The starting design is an 85-residue minibinder that lays the side chains of five strands against a dynein light chain from Petrosaviidae.

Target sequence: MGTKGSQRLAVDGQRRRRSVSGTTIGAKQAAALLHVKVIAAEMAEFMQVHAFRSARRACAQQGDRFSTKQVASEIKKEFDKTYGPTWHCIVGTSFGSFVTHSRGCFLYFTMDNILIMLFMTRSHELLTS

Starting design: MIKIKILSPSKYSVTISAEDENGNAVQVLVVKEGDKVKAQVFVQFENDKVKKKELEFPADKPLTSEDLLKIAIKVAEEELEKANQ

The two are predicted to dock like this:
């Protein structure tokens, strides 16, 4: 079910929309609210929303000198704490990457002018891409 | 009603996500490793708490990708039912 992100609207948006009581919102709605553009995702929507919120929070904690390393560290720490080790996060304005990740545990998105790649690895996991 | 989405199908594994109408959600990865089937489960409850589970099942016969998908769906349904209790 390849990389047809634009065709995911019928599957994701309509079924994820439920009463807005403040408990859960869909990945598409959260991305719009947080000014995020998803480049690639192999991850459940609730985990994507968590990542967007964690990234926005990590960026807001930056002082006068913005540190992409500190943003990456904060996101990784949050995900290790919530989902268990071992998560990795890359933050930058331009980078090449080639990574091996656990299935269902990969997210690549932009927020403002930065690129964020977040993924998990495990010692004995079979990897696919 | 439970809405299921296949995230990452492959020959030896499948990852799905599922959501119910009560605000619970789950991600299930099922992997065939030798004579075992392993499942990694992340469950989000309506109050934003997340629980991680790891399950193992014996694989007494060769399993197809369809078999792995059925296992993943069953695990997801069971976890969502538990979340509503």
């Amino acid at each position: 079910m390849g990389t047809k992100g634009s065709q995911r609207l019928a599957v994701d948006g309509q079924r994820r929309r439920r009463s807005v009581s403040g408990t859960t919102i869909g990945a598409k709605q959260a991305a719009a609210l947080l000014h995020v553009k998803v480049i690639a995702a192999e991850m459940a929507e609730f985990m994507q929303v968590h990542a967007f919120r964690s990234a926005r929070r990590a960026c807001a904690q930056q002082g006068d000198r913005f540190s992409t390393k500190q943003v990456a560290s904060e996101i990784k720490k949050e995900f290790d704490k919530t989902y268990g080790p071992t998560w990795h996060c890359i933050v930058g304005t331009s980078f090449g990457s080639f990574v091996t990740h656990s299935r269902g545990c990969f997210l690549y998105f932009t927020m403002d002018n930065i690129l964020i790649m977040l993924f998990m690895t495990r010692s004995h996991e079979l990897l696919t891409s | 009603m439970i809405k299921i989405k296949i995230l990452s199908p492959s020959k030896y594994s499948v990852t799905i996500s599922a959501e119910d109408e009560n605000g619970n959600a789950v991600q299930v990865l099922v992997v065939k490793e030798g004579d075992k089937v392993k499942a990694q489960v992340f469950v989000q409850f309506e109050n934003d708490k997340v629980k991680k589970k790891e399950l193992e099942f014996p694989a007494d016969k060769p399993l197809t990708s369809e078999d792995l998908l059925k296992i993943a769906i069953k695990v997801a349904e069971e976890e969502l039912e538990k979340a509503n209790q």

At one side of the interface, the binder's Leu7, Ser8, Ser13 and Leu29 meet the target's Glu42, Met43 and Arg103. In the middle, binder Gln27 hydrogen-bonds to the target backbone. Binder Ala25, Phe42, Gln44 and Val50 cover a largely hydrophobic patch of target Phe46, Met47, Thr82 and Tyr83. All structures and binding outcomes here are computed, not measured. Each variant is built on the best design so far, called the incumbent, and compared with it.

The first variant combines Ala25Arg and Val50Gly. Binder Ala25 rests against target Phe46, and binder Val50 against target Thr82 and Tyr83. The variant is predicted to perform far worse than the incumbent. It has no reliable docked position. Arginine may crowd the phenyl ring, while glycine removes a hydrophobic contact and may loosen its strand, but the two effects cannot be separated.

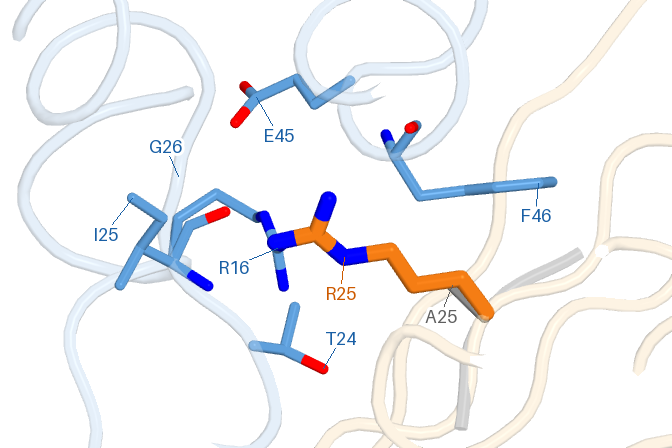
Ala25Arg overlaid on the earlier pose near target Glu45 and Phe46, with the old side chain gray, the new one orange and target residues blue. In every panel, a dashed line is a polar contact in that particular model; only those that persist from model to model count as bonds in the text.

Leu7Tyr changes the binder residue lying against target Met43. Compared with the incumbent, it is predicted to reduce affinity sharply. The model cannot place this binder with confidence, which suggests that a rigid aromatic ring with a polar tip fits poorly where the leucine sat.

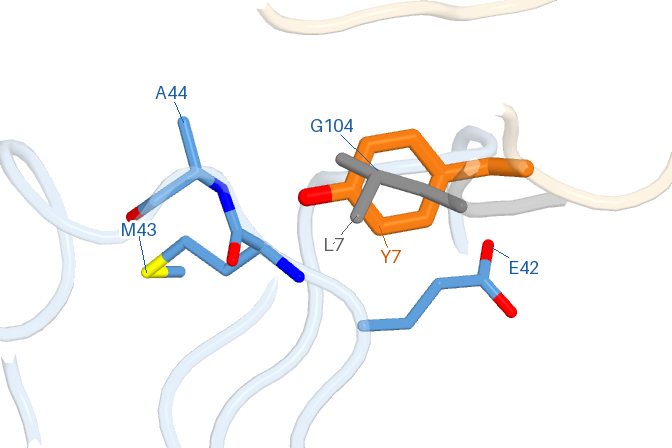
Leu7Tyr beside target Glu42, Met43 and Ala44.

Lys5Glu comes with Phe42Ile. Binder Lys5 only grazes target Glu45, while binder Phe42 sits against target Met47 and Tyr83. The binder with both is predicted to underperform the incumbent by a wide margin. No dependable pose emerges. Glutamate could be repelled by Glu45, and isoleucine lacks the reach and flat face of phenylalanine, so either could be responsible.

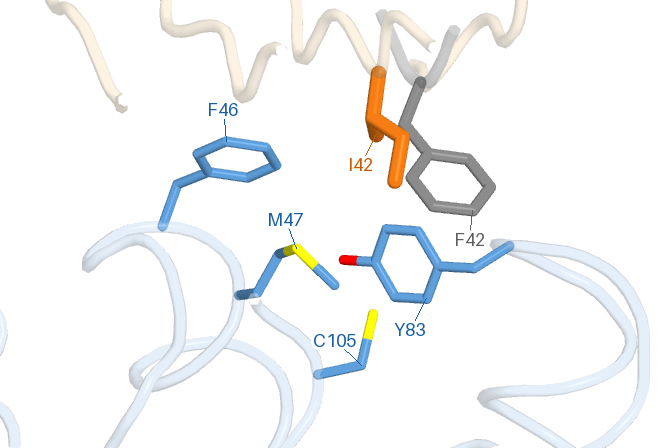
Phe42Ile with target Phe46, Met47, Tyr83 and Cys105.

Glu19Val replaces a binder carboxylate that lies close to another, target Glu45. This variant is predicted to perform better than the incumbent, and it is carried forward. The pose shifts, and the valine makes no lasting contact with the target. The gain probably comes from relieving charge repulsion, helped perhaps by valine's preference for strands.

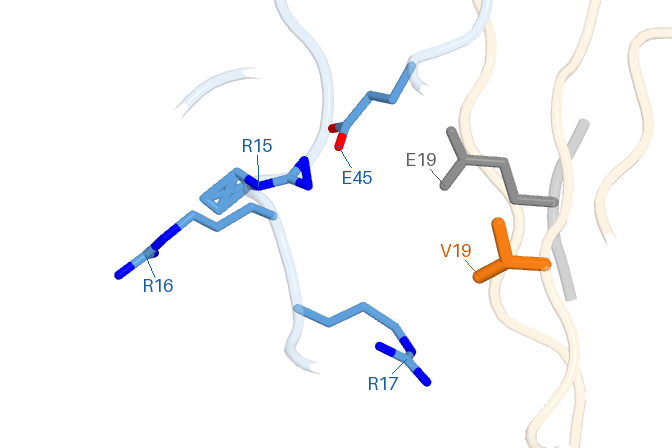
Glu19Val near target Glu45 and Arg15, Arg16 and Arg17.

Glu54Ile alters the binder's salt-bridge partner for target Arg122. It is predicted to reduce affinity relative to the incumbent. In a shifted pose, the isoleucine touches target Glu125, binder Lys52 pairs with that same glutamate, and binder Lys38 reaches target Leu126. These new contacts apparently do not repay the loss of a charge partner for Arg122.

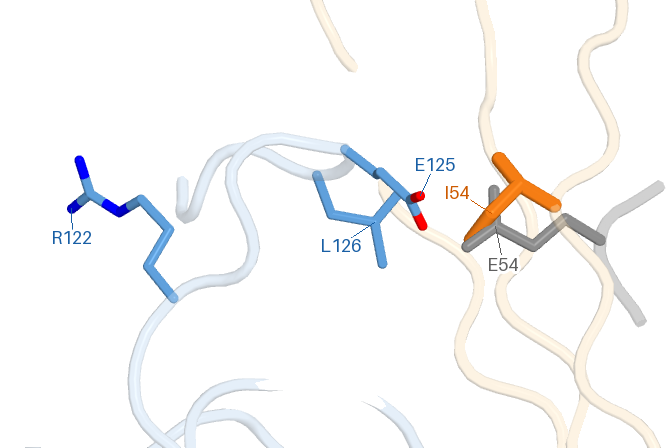
Glu54Ile with target Arg122, Glu125 and Leu126.

Ser8Trp and Phe42Trp arrive together. Binder Ser8 hydrogen-bonds to target Glu42, and binder Phe42 lies on target Met47 and Tyr83. In the prediction, this binder falls far short of the incumbent. Trp8 spreads across target Glu42, Met43, Arg103 and Gly104. Trp42 leaves target Met47, touches Tyr83 and Met120, and hydrogen-bonds to the Tyr83 backbone. As the pose moves, binder Thr15 gains contacts with target Arg103 and Gly104, but binder Leu7 loses target Met43, and binder Ser13 and Leu29 lose their hydrogen bond and packing with Arg103. The large rings seem to make their own contacts at the expense of the surrounding fit.

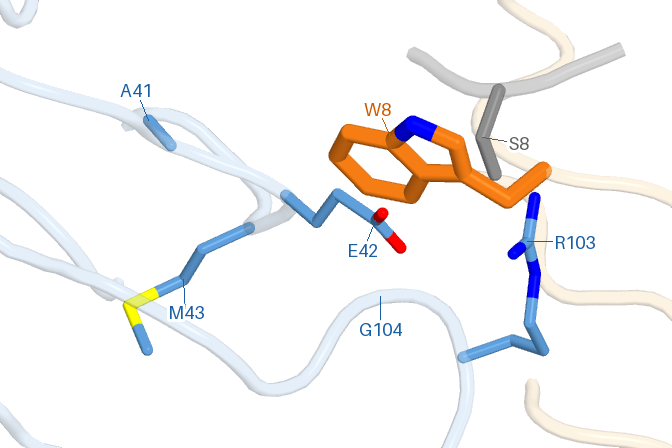
Ser8Trp among target Glu42, Met43, Arg103 and Gly104.

Lys52Glu reverses the charge of a binder residue that just brushes target Tyr83 and Gly84. The variant is predicted to perform far worse than the incumbent. Its placement on the target is uncertain. Such light contacts do not explain so large a loss, though the lysine may matter for local charge balance or for the binder's own sheet.

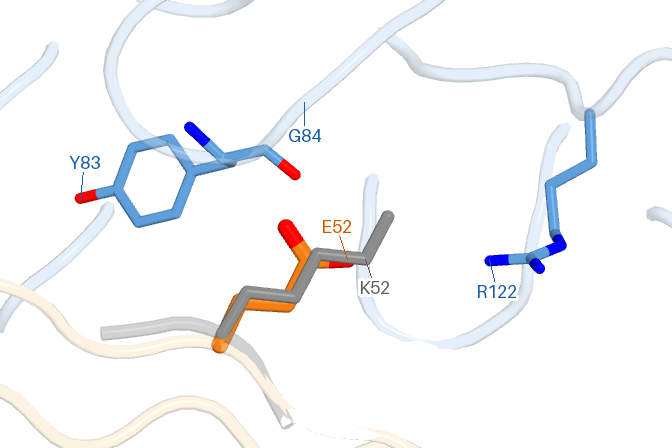
Lys52Glu overlaid on the earlier pose near target Tyr83, Gly84 and Arg122.

Lys5Arg is paired with Gln27Arg. Binder Lys5 is at the fringe of target Glu45. Binder Gln27 hydrogen-bonds to the backbone of target Ala44 and Gly104 and nestles against both residues and Met47. The pair is predicted to cut affinity steeply compared with the incumbent. No convincing complex forms in the model. Lys5Arg keeps its charge, so the likelier cause is Gln27Arg, although it is not isolated: arginine is longer than glutamine and cannot accept a hydrogen bond through its side chain.

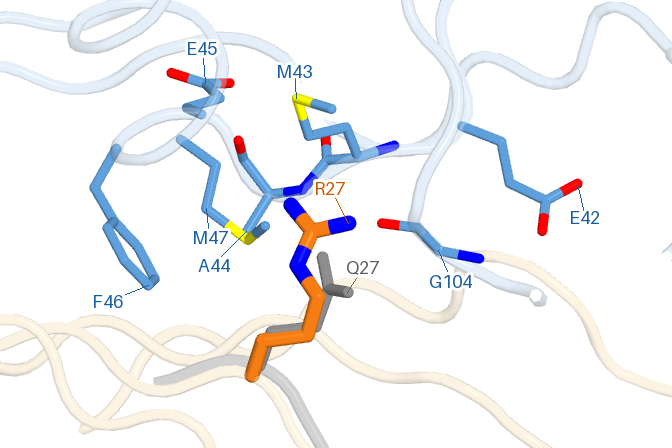
Gln27Arg overlaid on the earlier pose among target Ala44, Met47 and Gly104.

Gln40Leu and Lys52Gln change two lightly engaged binder residues, the first skimming target Cys105, Met120 and Arg122, the second target Tyr83 and Gly84. This binder is predicted to underperform the incumbent heavily. It finds no well-defined pose, and the old contacts offer little explanation. It shares the loss of the lysine with Lys52Glu, though the leucine may also contribute.

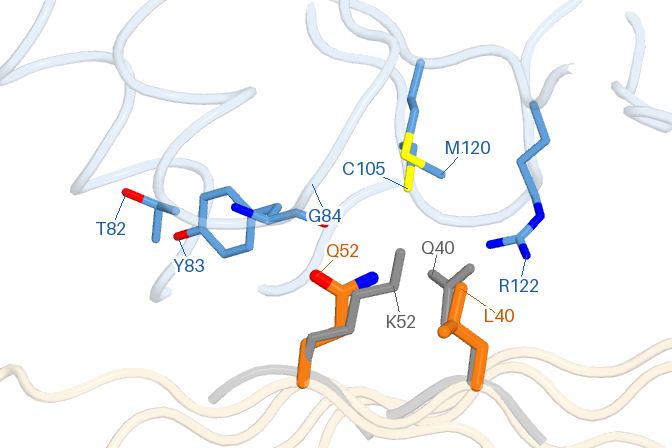
Lys52Gln and Gln40Leu overlaid on the earlier pose near target Tyr83, Gly84, Met120 and Arg122.

Thr15Val comes with Asp20Phe. Binder Thr15 makes only glancing contact with target Arg103 and Gly104, and binder Asp20 has no consistent partner on the target. The variant is predicted to perform better than the incumbent and takes its place. The pose adjusts, Val15 settles against both target residues, and binder Ser10 gains a hydrogen bond to Arg103. Phe20 still has no regular target contact. Swapping a hydroxyl for a methyl plausibly suits the aliphatic stem of the arginine, but losing the charge of Asp20 may also help.

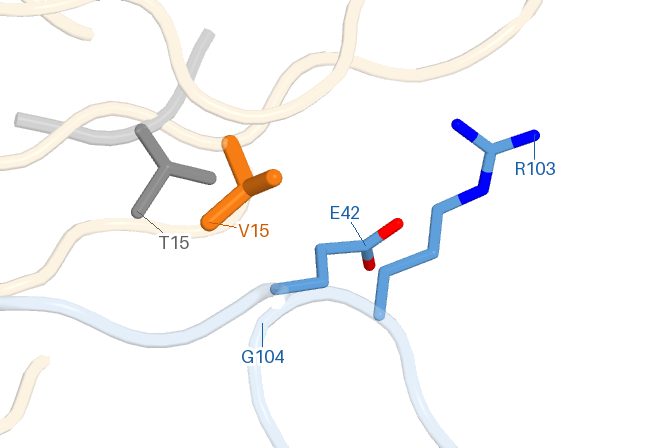
Thr15Val beside target Glu42, Arg103 and Gly104.

Gln27Phe and Phe42Tyr alter the binder's link to the backbone of target Ala44 and Gly104 and its ring against target Met47 and Tyr83. Together they are predicted to lower affinity greatly relative to the incumbent. The docking becomes unreliable. Phenylalanine cannot make the glutamine's hydrogen bonds, and tyrosine brings a hydroxyl into a hydrophobic patch. Either or both may account for the loss.

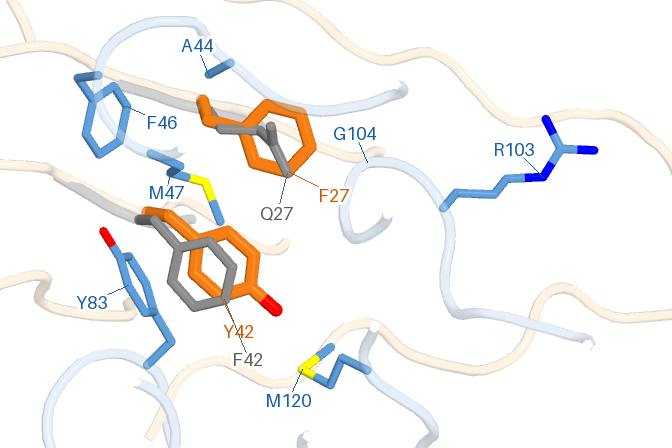
Gln27Phe and Phe42Tyr overlaid on the earlier pose near target Ala44, Met47, Tyr83 and Gly104.

Gln44Glu puts a charge on a binder residue that leans on target Phe46. The binder with it is predicted to trail the incumbent by a long way. The model settles on no trustworthy arrangement. Since the shape hardly changes, charge is the probable cause: a carboxylate is costly to strip of water beside an aromatic ring.

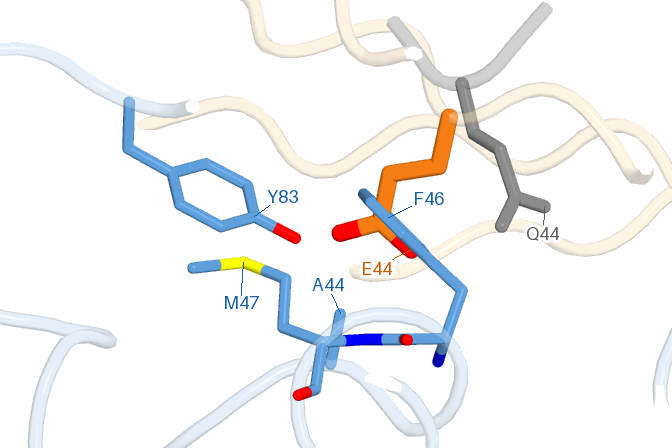
Gln44Glu overlaid on the earlier pose near target Phe46, Met47 and Tyr83.

Ser8Glu replaces a binder serine that, in the incumbent, hydrogen-bonds to both target Glu42 and Arg103. The variant is predicted to perform far worse than the incumbent. Glu8 touches Arg103 and bonds to it through the backbone, but its charge sits close to Glu42. The pose shifts, and binder Leu7 loses a contact with target Ala44. Repulsion is a likely factor, and together with the Ser8Trp variant this suggests that the site suits a small hydroxyl.

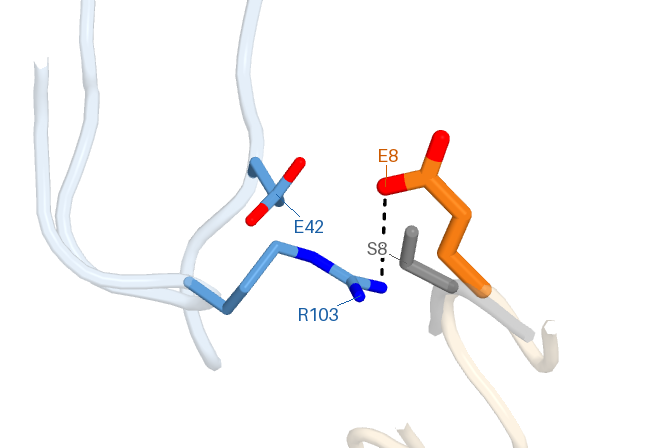
Ser8Glu with target Glu42 and Arg103, the old binder overlaid on the new pose.

Gln40Glu is combined with Asp48Pro. Binder Gln40 lies at the edge of target Met120 and Arg122, while binder Asp48 touches target His50 and forms a salt bridge with target Arg53. A large drop in affinity is predicted relative to the incumbent. No credible binding position is found. Proline removes the salt bridge and constrains the backbone, but this variant and the Gln40Leu one both lose Gln40, so that change may matter too.

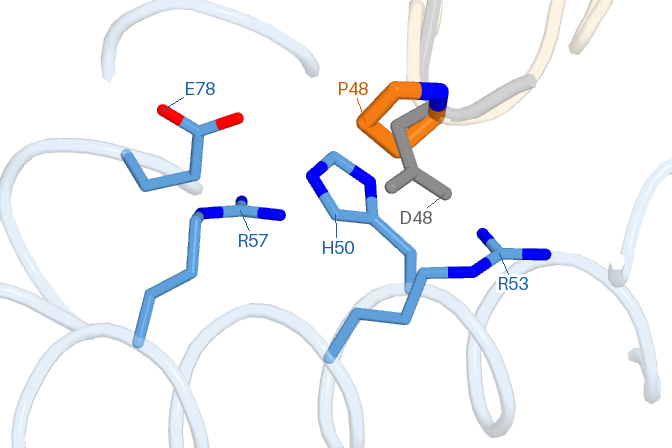
Asp48Pro overlaid on the earlier pose near target His50, Arg53 and Arg57.

Pro9Tyr comes with Val50Tyr. Binder Pro9 makes slight contact with target Arg103, and binder Val50 fits against target Thr82 and Tyr83. This binder is predicted to underperform the incumbent severely. Its pose is unresolved. Tyrosine may be too large for the valine's place, and replacing the proline could reshape the stretch carrying binder Ser8 and Ser10.

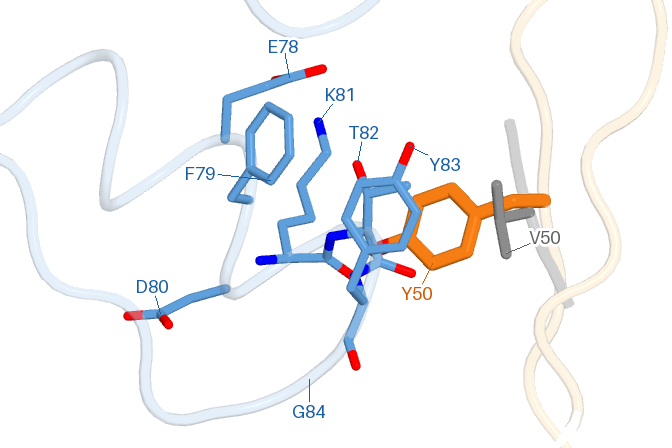
Val50Tyr overlaid on the earlier pose near target Thr82, Tyr83 and Gly84.

Leu7Ile and Leu29Ala change two binder leucines, the first against target Met43 and Ala44, the second against target Arg103. The variant is predicted to perform better than the incumbent and is kept. In a shifted pose, Ile7 touches target Glu42 and Ala44, and Ala29 still meets Arg103. Isoleucine stays compact, unlike the tyrosine tried there, and alanine may give the arginine more room, though neither can be credited alone.

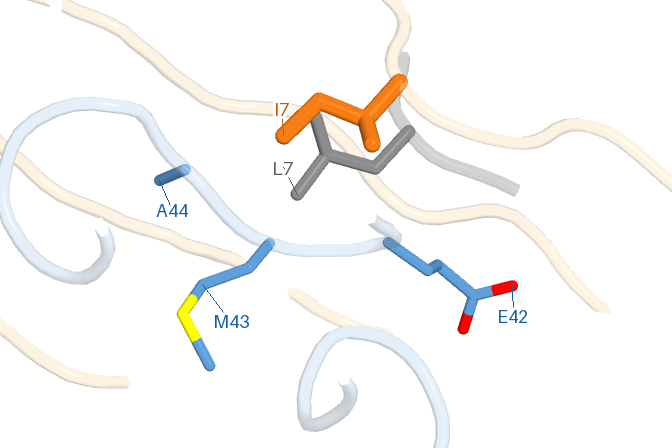
Leu7Ile beside target Glu42, Met43 and Ala44.

That variant is the best design overall, carrying Leu7Ile, Thr15Val, Glu19Val, Asp20Phe and Leu29Ala. It is predicted to bind far better than the starting design, with a confidently modelled interface.

Final design: MIKIKIISPSKYSVVISAVFENGNAVQVAVVKEGDKVKAQVFVQFENDKVKKKELEFPADKPLTSEDLLKIAIKVAEEELEKANQ

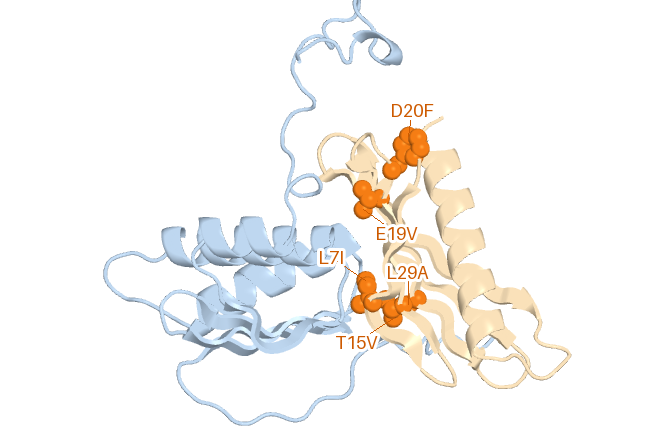
The final complex, with the target pale blue, the binder pale orange and the side chains that differ from the start as orange spheres.

For this target, the predictions favor small side chains around its Arg103: binder serines at 8, 10 and 13 for hydrogen bonds, and Val15 and Ala29 for packing. Next to target Ala44, they favor a compact aliphatic residue at binder position 7 and a glutamine at 27 to bond with the target backbone. The target's Phe46, Met47, Thr82 and Tyr83 are best covered by uncharged residues of the original sizes, namely binder Ala25, Phe42, Gln44 and Val50, although only Gln44 was changed on its own.

At the rim, the predictions favor complementary charges. In the final model, binder Lys5 pairs with target Glu45, and binder Glu33 with target Arg122, where Glu54 paired earlier. Binder Lys38 remains an unfavorable like charge near that arginine. Binder Glu54 and Lys52 appear worth keeping. The changes to avoid are acids near target Glu42, Glu45 or Phe46, bulky rings at binder positions 7 and 8, and substitutions that give up the backbone hydrogen bonds of Gln27.